Interviewer: What surface does the binder cover on our target, phosphoribosylaminoimidazole synthetase from Bacillus?

The target sequence is: MKVKCITNLGDTFSEGLLKQGYNRDSIINLEIYKEYVVYGISSLDGELDYLILGESEKLPSWYPAELFEVSNPLQPLEWYFADHEQSKATTIEYIWGYKELALNDRHALGLMERVNKDIEIFLKRKAEIDEFEE

The starting minibinder, 81 residues long, is: SLSTLLRDMLWKYFQKLVRILQSQGIKPALDLTEDQFYDKYVAFLKSKGIDPDAIPGLREVFHSMYLRHRAEEEEKAAAAQ

Computed backbone of the complex, before any changes:
Amino acid sequence: MKVKCITNLGDTFSEGLLKQGYNRDSIINLEIYKEYVVYGISSLDGELDYLILGESEKLPSWYPAELFEVSNPLQPLEWYFADHEQSKATTIEYIWGYKELALNDRHALGLMERVNKDIEIFLKRKAEIDEFEE
Amino acid sequence: SLSTLLRDMLWKYFQKLVRILQSQGIKPALDLTEDQFYDKYVAFLKSKGIDPDAIPGLREVFHSMYLRHRAEEEEKAAAAQ
């Protein structure tokens, strides 16, 4: 799945983004009209985010889905869905992505905490997903 | 030690705040002192309805998140030279 950044300017942001703490003068560090590979999709506080590897970043971050337009809607073959509303390990409500991202409710936190095993899992799955998106 | 769920929440809001500050031209680990960054983080948690005083060890968890983020910002700055 690939998405294209359609805005990075706060003047165009929804009330949802403004309530998160952005303002009309904000500029998000994404290149407008650039395509990004999506490594996962999550819902948190009723807001959809894409797991994107940003410019000059070695590890991914969650970006608001509203900043993008879907350019390639085809998901990789072995993506999973999970409902985590009853989870005691994550605040993420719903998640789609590679096996460990969706099914192991501690993996996304491990990435944020830079746990070596979770980094290794991500880098392996990133290589597979990047090949799919070639 | 904090529960996994609480650490997950704290990390998610930390990264949201970093993104917001960066969007406003602030590199929080480079442009702010740790205490200034912590004050913004506490204010951000309050704005989300989270009572920072109800979280034991919050300052220590923030310190670990801050050190991780600062190391990444320093690597990024070094690679740009």

Designer: It covers a patch of strands, loops and helices where hydrophobic side chains mix with polar and charged ones. The binder's first helix lies across it, with additional contacts from the other two. All structures and binding effects here are predicted by computation, not measured.

Interviewer: What happens to binding if we go with Q24D in the binder?

Designer: It is predicted to weaken. Q24, on the first helix, grazes target G21, N23 and S26. Aspartate is shorter and charged, but the mutant has no reliable placement, so the cause is uncertain.

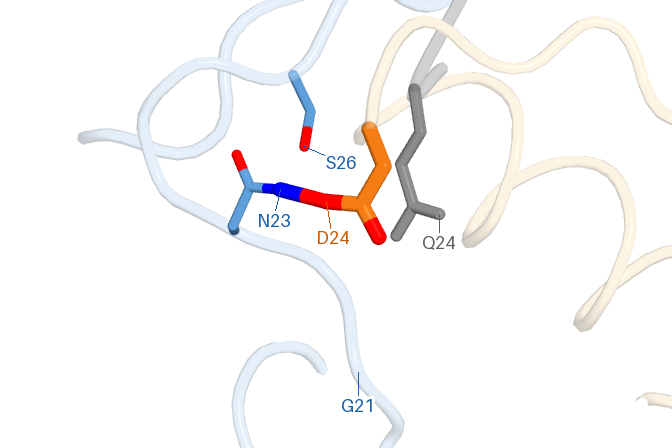
Q24D near target G21, N23 and S26, with the old side chain gray, the new one orange and target residues blue. These views use one predicted model apiece and draw its polar contacts as dashes; some don't hold up in repeat predictions, and the text doesn't count them.

Interviewer: Up, down or flat: how does T4S affect binding?

Designer: Down, in the prediction. T4, early in the first helix, rests against target A89. Losing its methyl group may cost packing, though the mutant complex is too uncertain to show that.

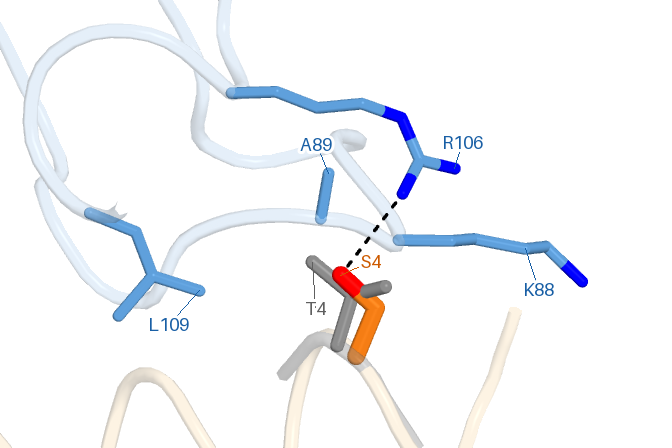
T4S beside target K88, A89, R106 and L109.

Interviewer: True or false: L6E strengthens binding.

Designer: True, predicted binding improves. Neither residue at this first-helix position keeps a consistent hold on the target, so contacts don't explain the gain. This mutant becomes the incumbent, the design that further replacements build on and are compared with.

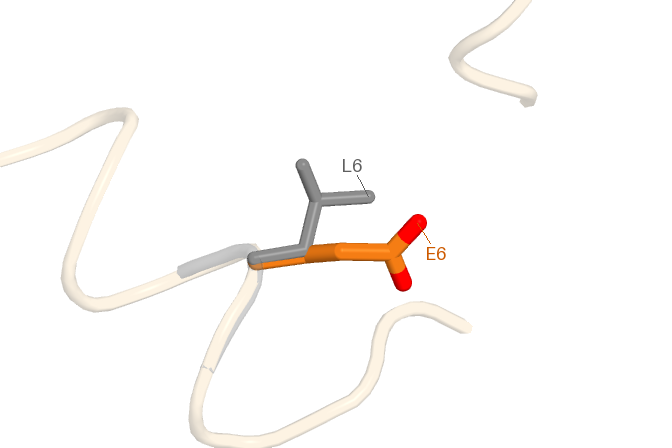
L6E, with no target residue close enough to draw.

Interviewer: Does E72Q with K76M undermine what the incumbent does well?

Designer: Yes, computed binding weakens. On the third helix, E72 forms a salt bridge with target R114, and K76 with target E57. Glutamine only brushes R114, while methionine lies against target S56. Losing the charge pairs probably hurts, but neither replacement can be blamed alone.

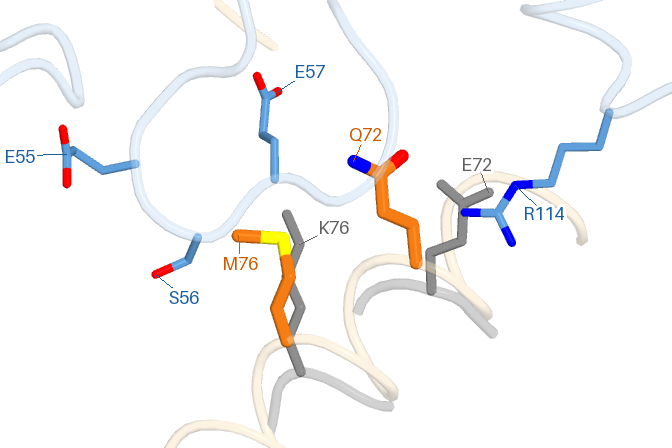
E72Q and K76M with target E55, S56, E57 and R114.

Interviewer: Is the R19K mutant a tighter or looser binder than the incumbent?

Designer: Tighter, as modelled, and it carries forward. Lysine keeps the first-helix arginine's hydrogen bonds to target S61 and Y63 and forms a salt bridge with target E57, which arginine makes only in some models. Binder Q24 also settles against target N23. The smaller side chain may fit more easily.

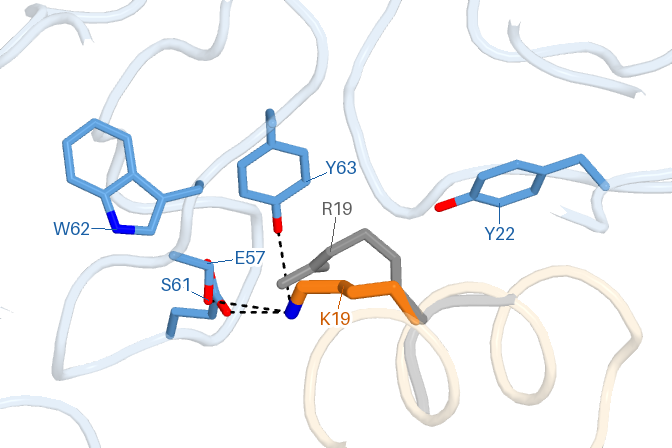
R19K among target Y22, E57, S61, W62 and Y63.

Interviewer: Would you classify binding with Y13K as increased, decreased or unchanged?

Designer: Greatly decreased, the prediction says. Y13, on the first helix, hydrogen-bonds to target D45, which lysine hardly reaches. An opposite charge nearby seems a poor substitute for tyrosine's ring and hydroxyl, even though binder K16 and K48 gain contacts with target Q20.

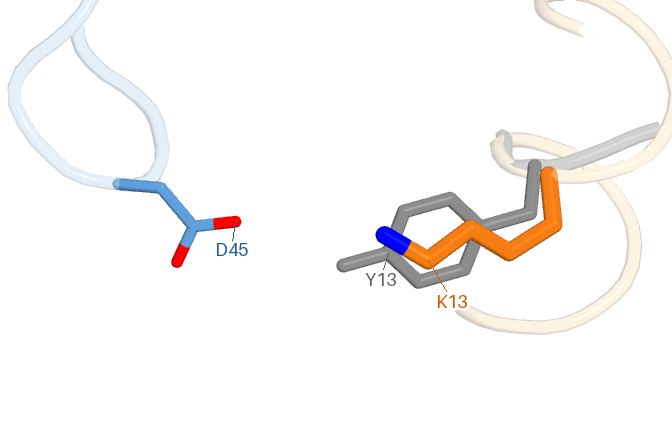
Y13K beside target D45.

Interviewer: What happens if we combine L5Y and S23F?

Designer: Predicted binding gets much weaker. Near opposite ends of the first helix, L5 lies against target K88, T90 and T91, while S23 nestles among target Y22, S26 and I28, hydrogen-bonding to S26. Aromatic rings might crowd either site, but no dependable complex emerges, and their effects can't be separated.

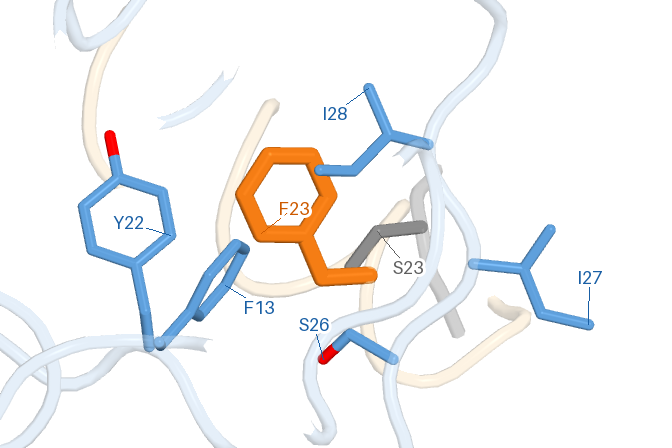
S23F among target F13, Y22, S26, I27 and I28.

Interviewer: Up, down or flat for Q24G?

Designer: Sharply down, as computed. Glycine gives up glutamine's contact with target N23, and neighbouring binder S23 loses its packing against target I28. Glycine's flexibility may also loosen this end of the helix.

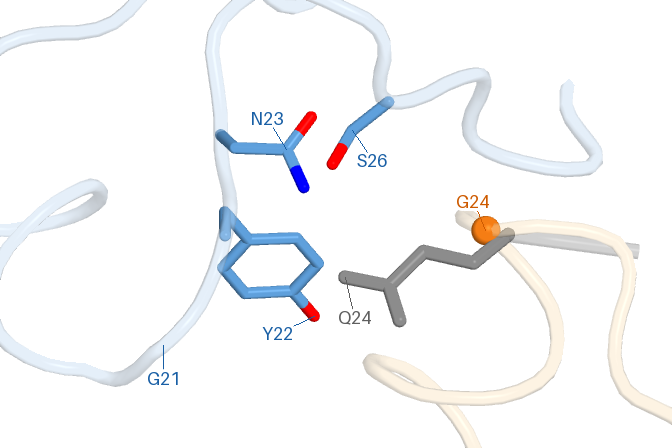
Q24G near target G21, Y22, N23 and S26.

Interviewer: True or false: L5F with M9F strengthens binding.

Designer: False; it is expected to weaken. F5 keeps leucine's partners, target K88, T90 and T91, but F9 only skims T91, where methionine packs. Binder Y13 also loses its hydrogen bond to target D45. The rigid rings may together suit this loop less well than aliphatic chains.

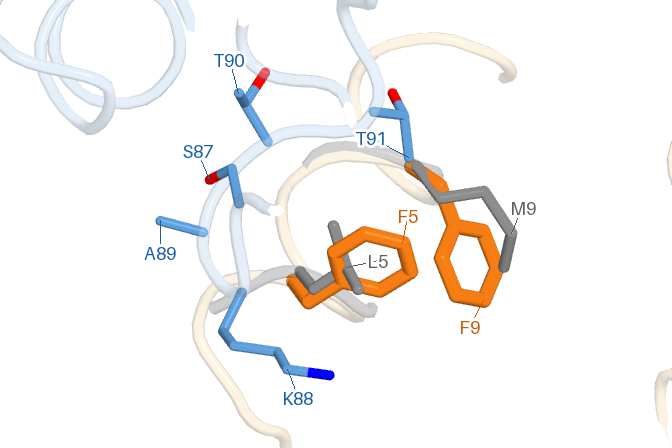
L5F and M9F along target S87 through T91.

Interviewer: Does S23T undermine the incumbent?

Designer: Yes, severely, in the prediction. Serine hydrogen-bonds to target S26 and sits close enough for a backbone-to-backbone hydrogen bond with target I27. Threonine keeps a hydroxyl but adds a branching methyl, for which there may be no room. That remains an inference, since the mutant cannot be placed reliably.

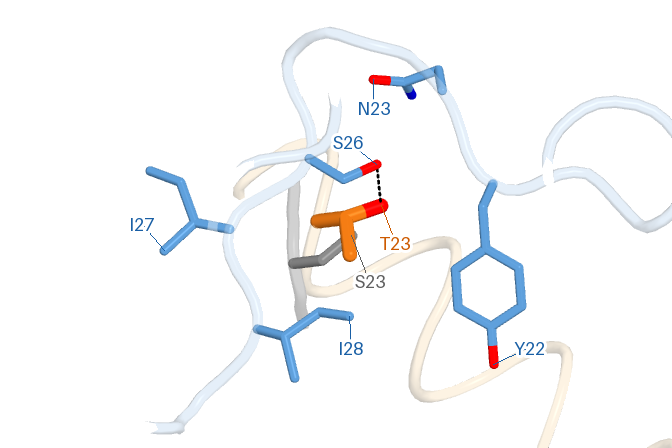
S23T among target Y22, N23, S26, I27 and I28.

Interviewer: Tighter or looser with Q22L?

Designer: Far looser, as modelled. Q22, on the first helix, makes only glancing contact with target I27, and the leucine mutant's position on the target is unresolved. The contacts don't account for so large a loss.

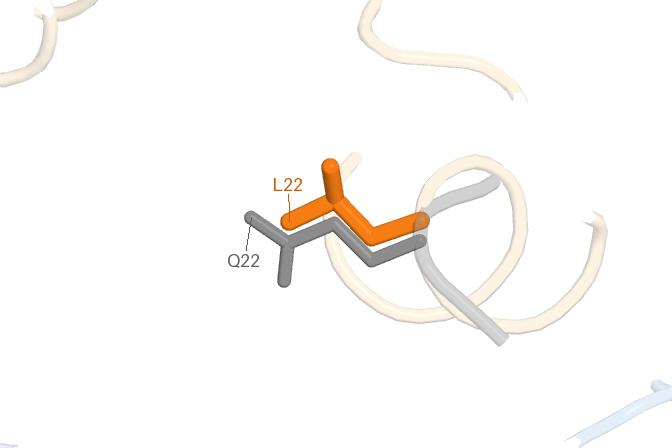
Q22L, with no target residue near enough to show.

Interviewer: How would you classify the effect of S23A?

Designer: Predicted binding is decreased. Alanine preserves the packing against target Y22 and I28 and the backbone bond to I27, but loses the hydrogen bond to S26. Binder Q24 also slips off target N23. Small size appears to preserve the fit, with serine's hydroxyl adding something more.

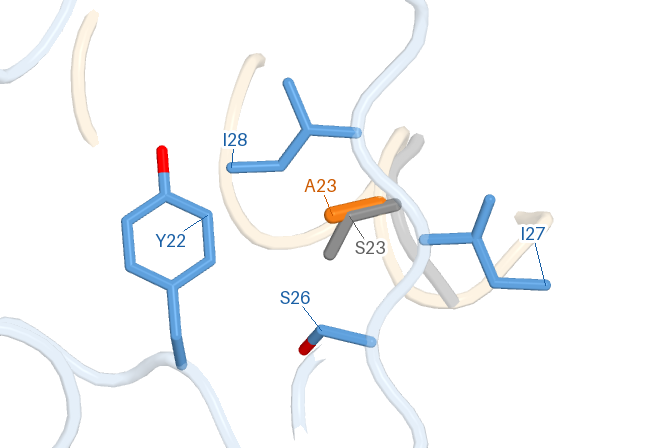
S23A with target Y22, S26, I27 and I28.

Interviewer: What happens to binding with K12M?

Designer: It is predicted to improve, making this the incumbent. Midway along the first helix, lysine lies against target L44, I92 and M112. Methionine keeps those partners and adds target W62. A flexible, uncharged side chain probably suits this hydrophobic patch because it avoids the cost of burying a charge.

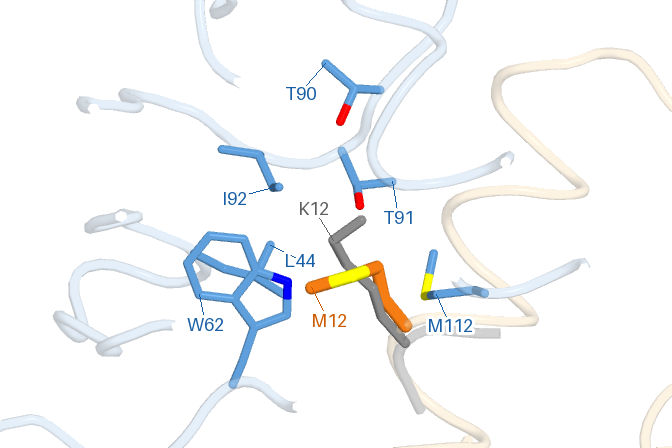
K12M facing target L44, W62, I92 and M112.

Interviewer: Does F44L send binding up or down, or leave it flat?

Designer: Flat, as computed, so F44 stays. Both side chains only graze target Q20 from the second helix, suggesting a marginal position. Binder K16 loses its salt bridge to target D49 without an evident penalty.

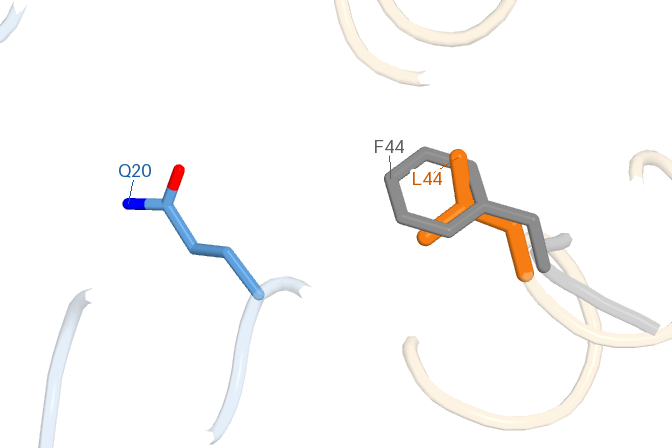
F44L near target Q20.

Interviewer: True or false: D8L with G57N strengthens binding.

Designer: True, according to the prediction, and both join the incumbent. D8 hydrogen-bonds to target T90 and T91, whereas leucine packs against target I92 and A108. Nearby, binder T4 moves from target A89 to D105 and L109, and binder L5 trades target K88 for H84. Position 57, in a binder loop, has no lasting target contact either way. Better hydrophobic packing is plausible, but neither replacement is tested alone.

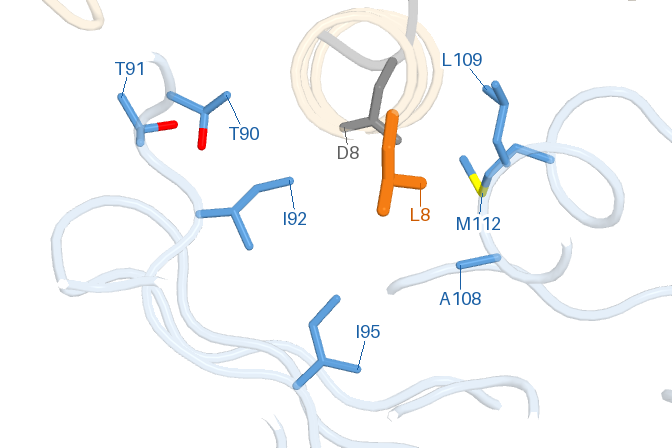
D8L among target T90, T91, I92, A108 and L109.

Interviewer: Does K16Q undermine the incumbent?

Designer: No, predicted binding keeps pace, though K16 is retained. This first-helix lysine forms salt bridges with target E47 and D49, while glutamine merely brushes them and L44. Those bridges may give little net benefit once the cost of shedding water is paid.

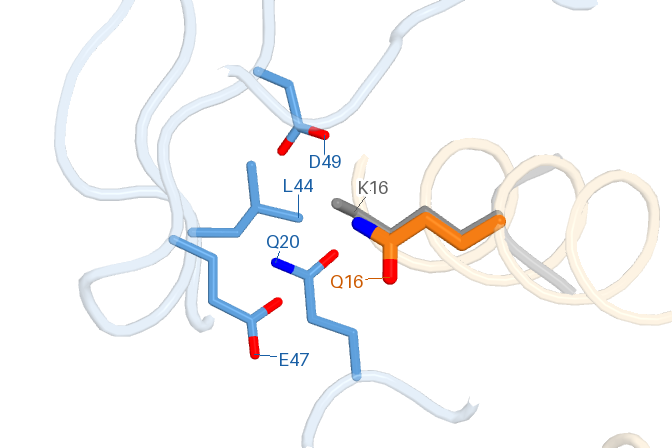
K16Q near target Q20, L44, E47 and D49.

Interviewer: Is the S23Q mutant tighter or looser?

Designer: Looser, as modelled. Serine's hydrogen bonds to target S26 and I27 vanish, leaving faint contact with I27 and I28. Binder I20, Q24 and R68 also lose contacts, suggesting that the longer side chain pushes the binder away.

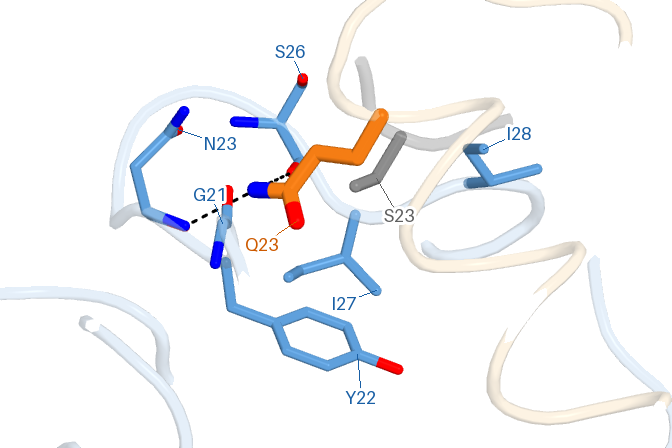
S23Q beside target Y22, S26, I27 and I28.

Interviewer: Increased, decreased or unchanged with K19L?

Designer: Essentially unchanged in the prediction, so K19 stays. Leucine still packs against target Y63 but gives up the salt bridge to E57 and the hydrogen bonds to S61 and Y63. Since lysine outperforms arginine and leucine matches lysine, fit may matter more here than charge.

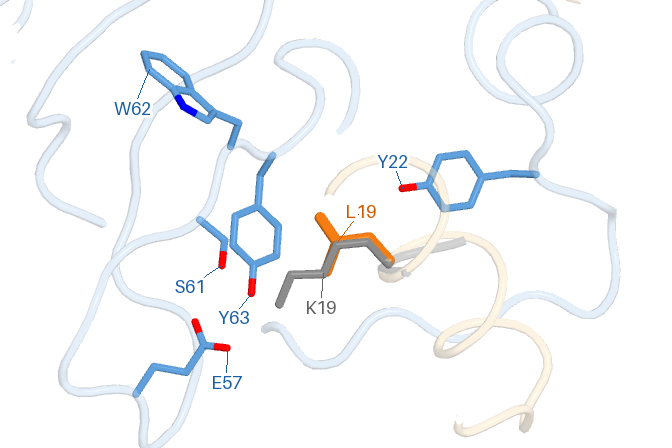
K19L among target Y22, E57, S61, W62 and Y63.

Interviewer: What happens if we pair I20T with Q24E?

Designer: Computed binding weakens. I20 rests on target G21 and Y22, and Q24 on target N23, while neither new residue maintains a contact. Farther along the helix, binder W11 loses target L109 and binder Q15 loses target M112. The pair seems to shift the helix, though each one's share is unknown.

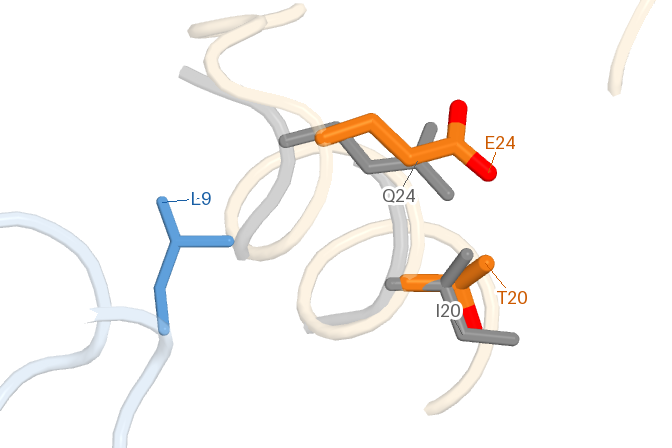
I20T and Q24E, with the old binder laid onto the new pose and target L9 drawn.

Interviewer: Which design comes out best overall?

Designer: The one carrying L6E, D8L, K12M, R19K and G57N. It is predicted to bind far better than the start, with a confidently modelled interface.

Its sequence is: SLSTLERLMLWMYFQKLVKILQSQGIKPALDLTEDQFYDKYVAFLKSKGIDPDAIPNLREVFHSMYLRHRAEEEEKAAAAQ

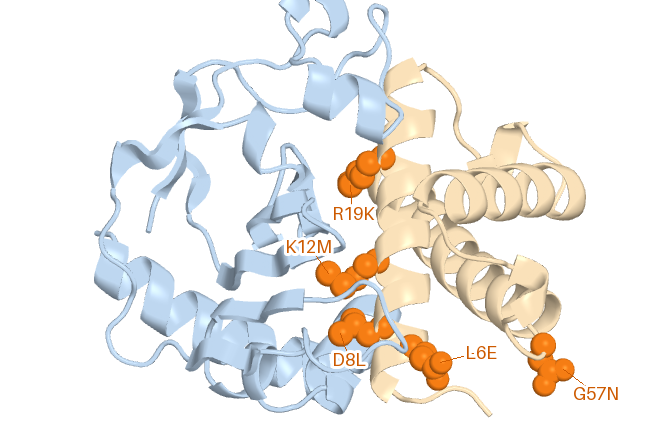
The final complex, with the target pale blue, the binder pale orange and side chains that differ from the start as orange spheres.

Interviewer: What does this target want from a binder?

Designer: The predictions favor a first helix with a hydrophobic face. Methionine at binder position 12 meets target L44 and W62, and binder W11 covers target L109 and M112. Leucine at 8, favored together with N57, reaches target I92 and A108. Position 13 prefers tyrosine to lysine, and in the final complex it contacts target L44 and T91. Glutamate is favored at 6, where it ends up against target A89 and T90.

At the helix's far end, the predictions favor serine at 23, small and able to hydrogen-bond to the target loop, flanked by I20, Q22 and Q24. Position 19 accepts lysine or leucine against target Y63, and 16 accepts lysine or glutamine.

They argue against enlarging or branching residue 23, putting glycine or aspartate at 24 or leucine at 22, trimming T4 to serine, placing phenylalanines at both 5 and 9, and neutralizing the third helix's E72 and K76 together.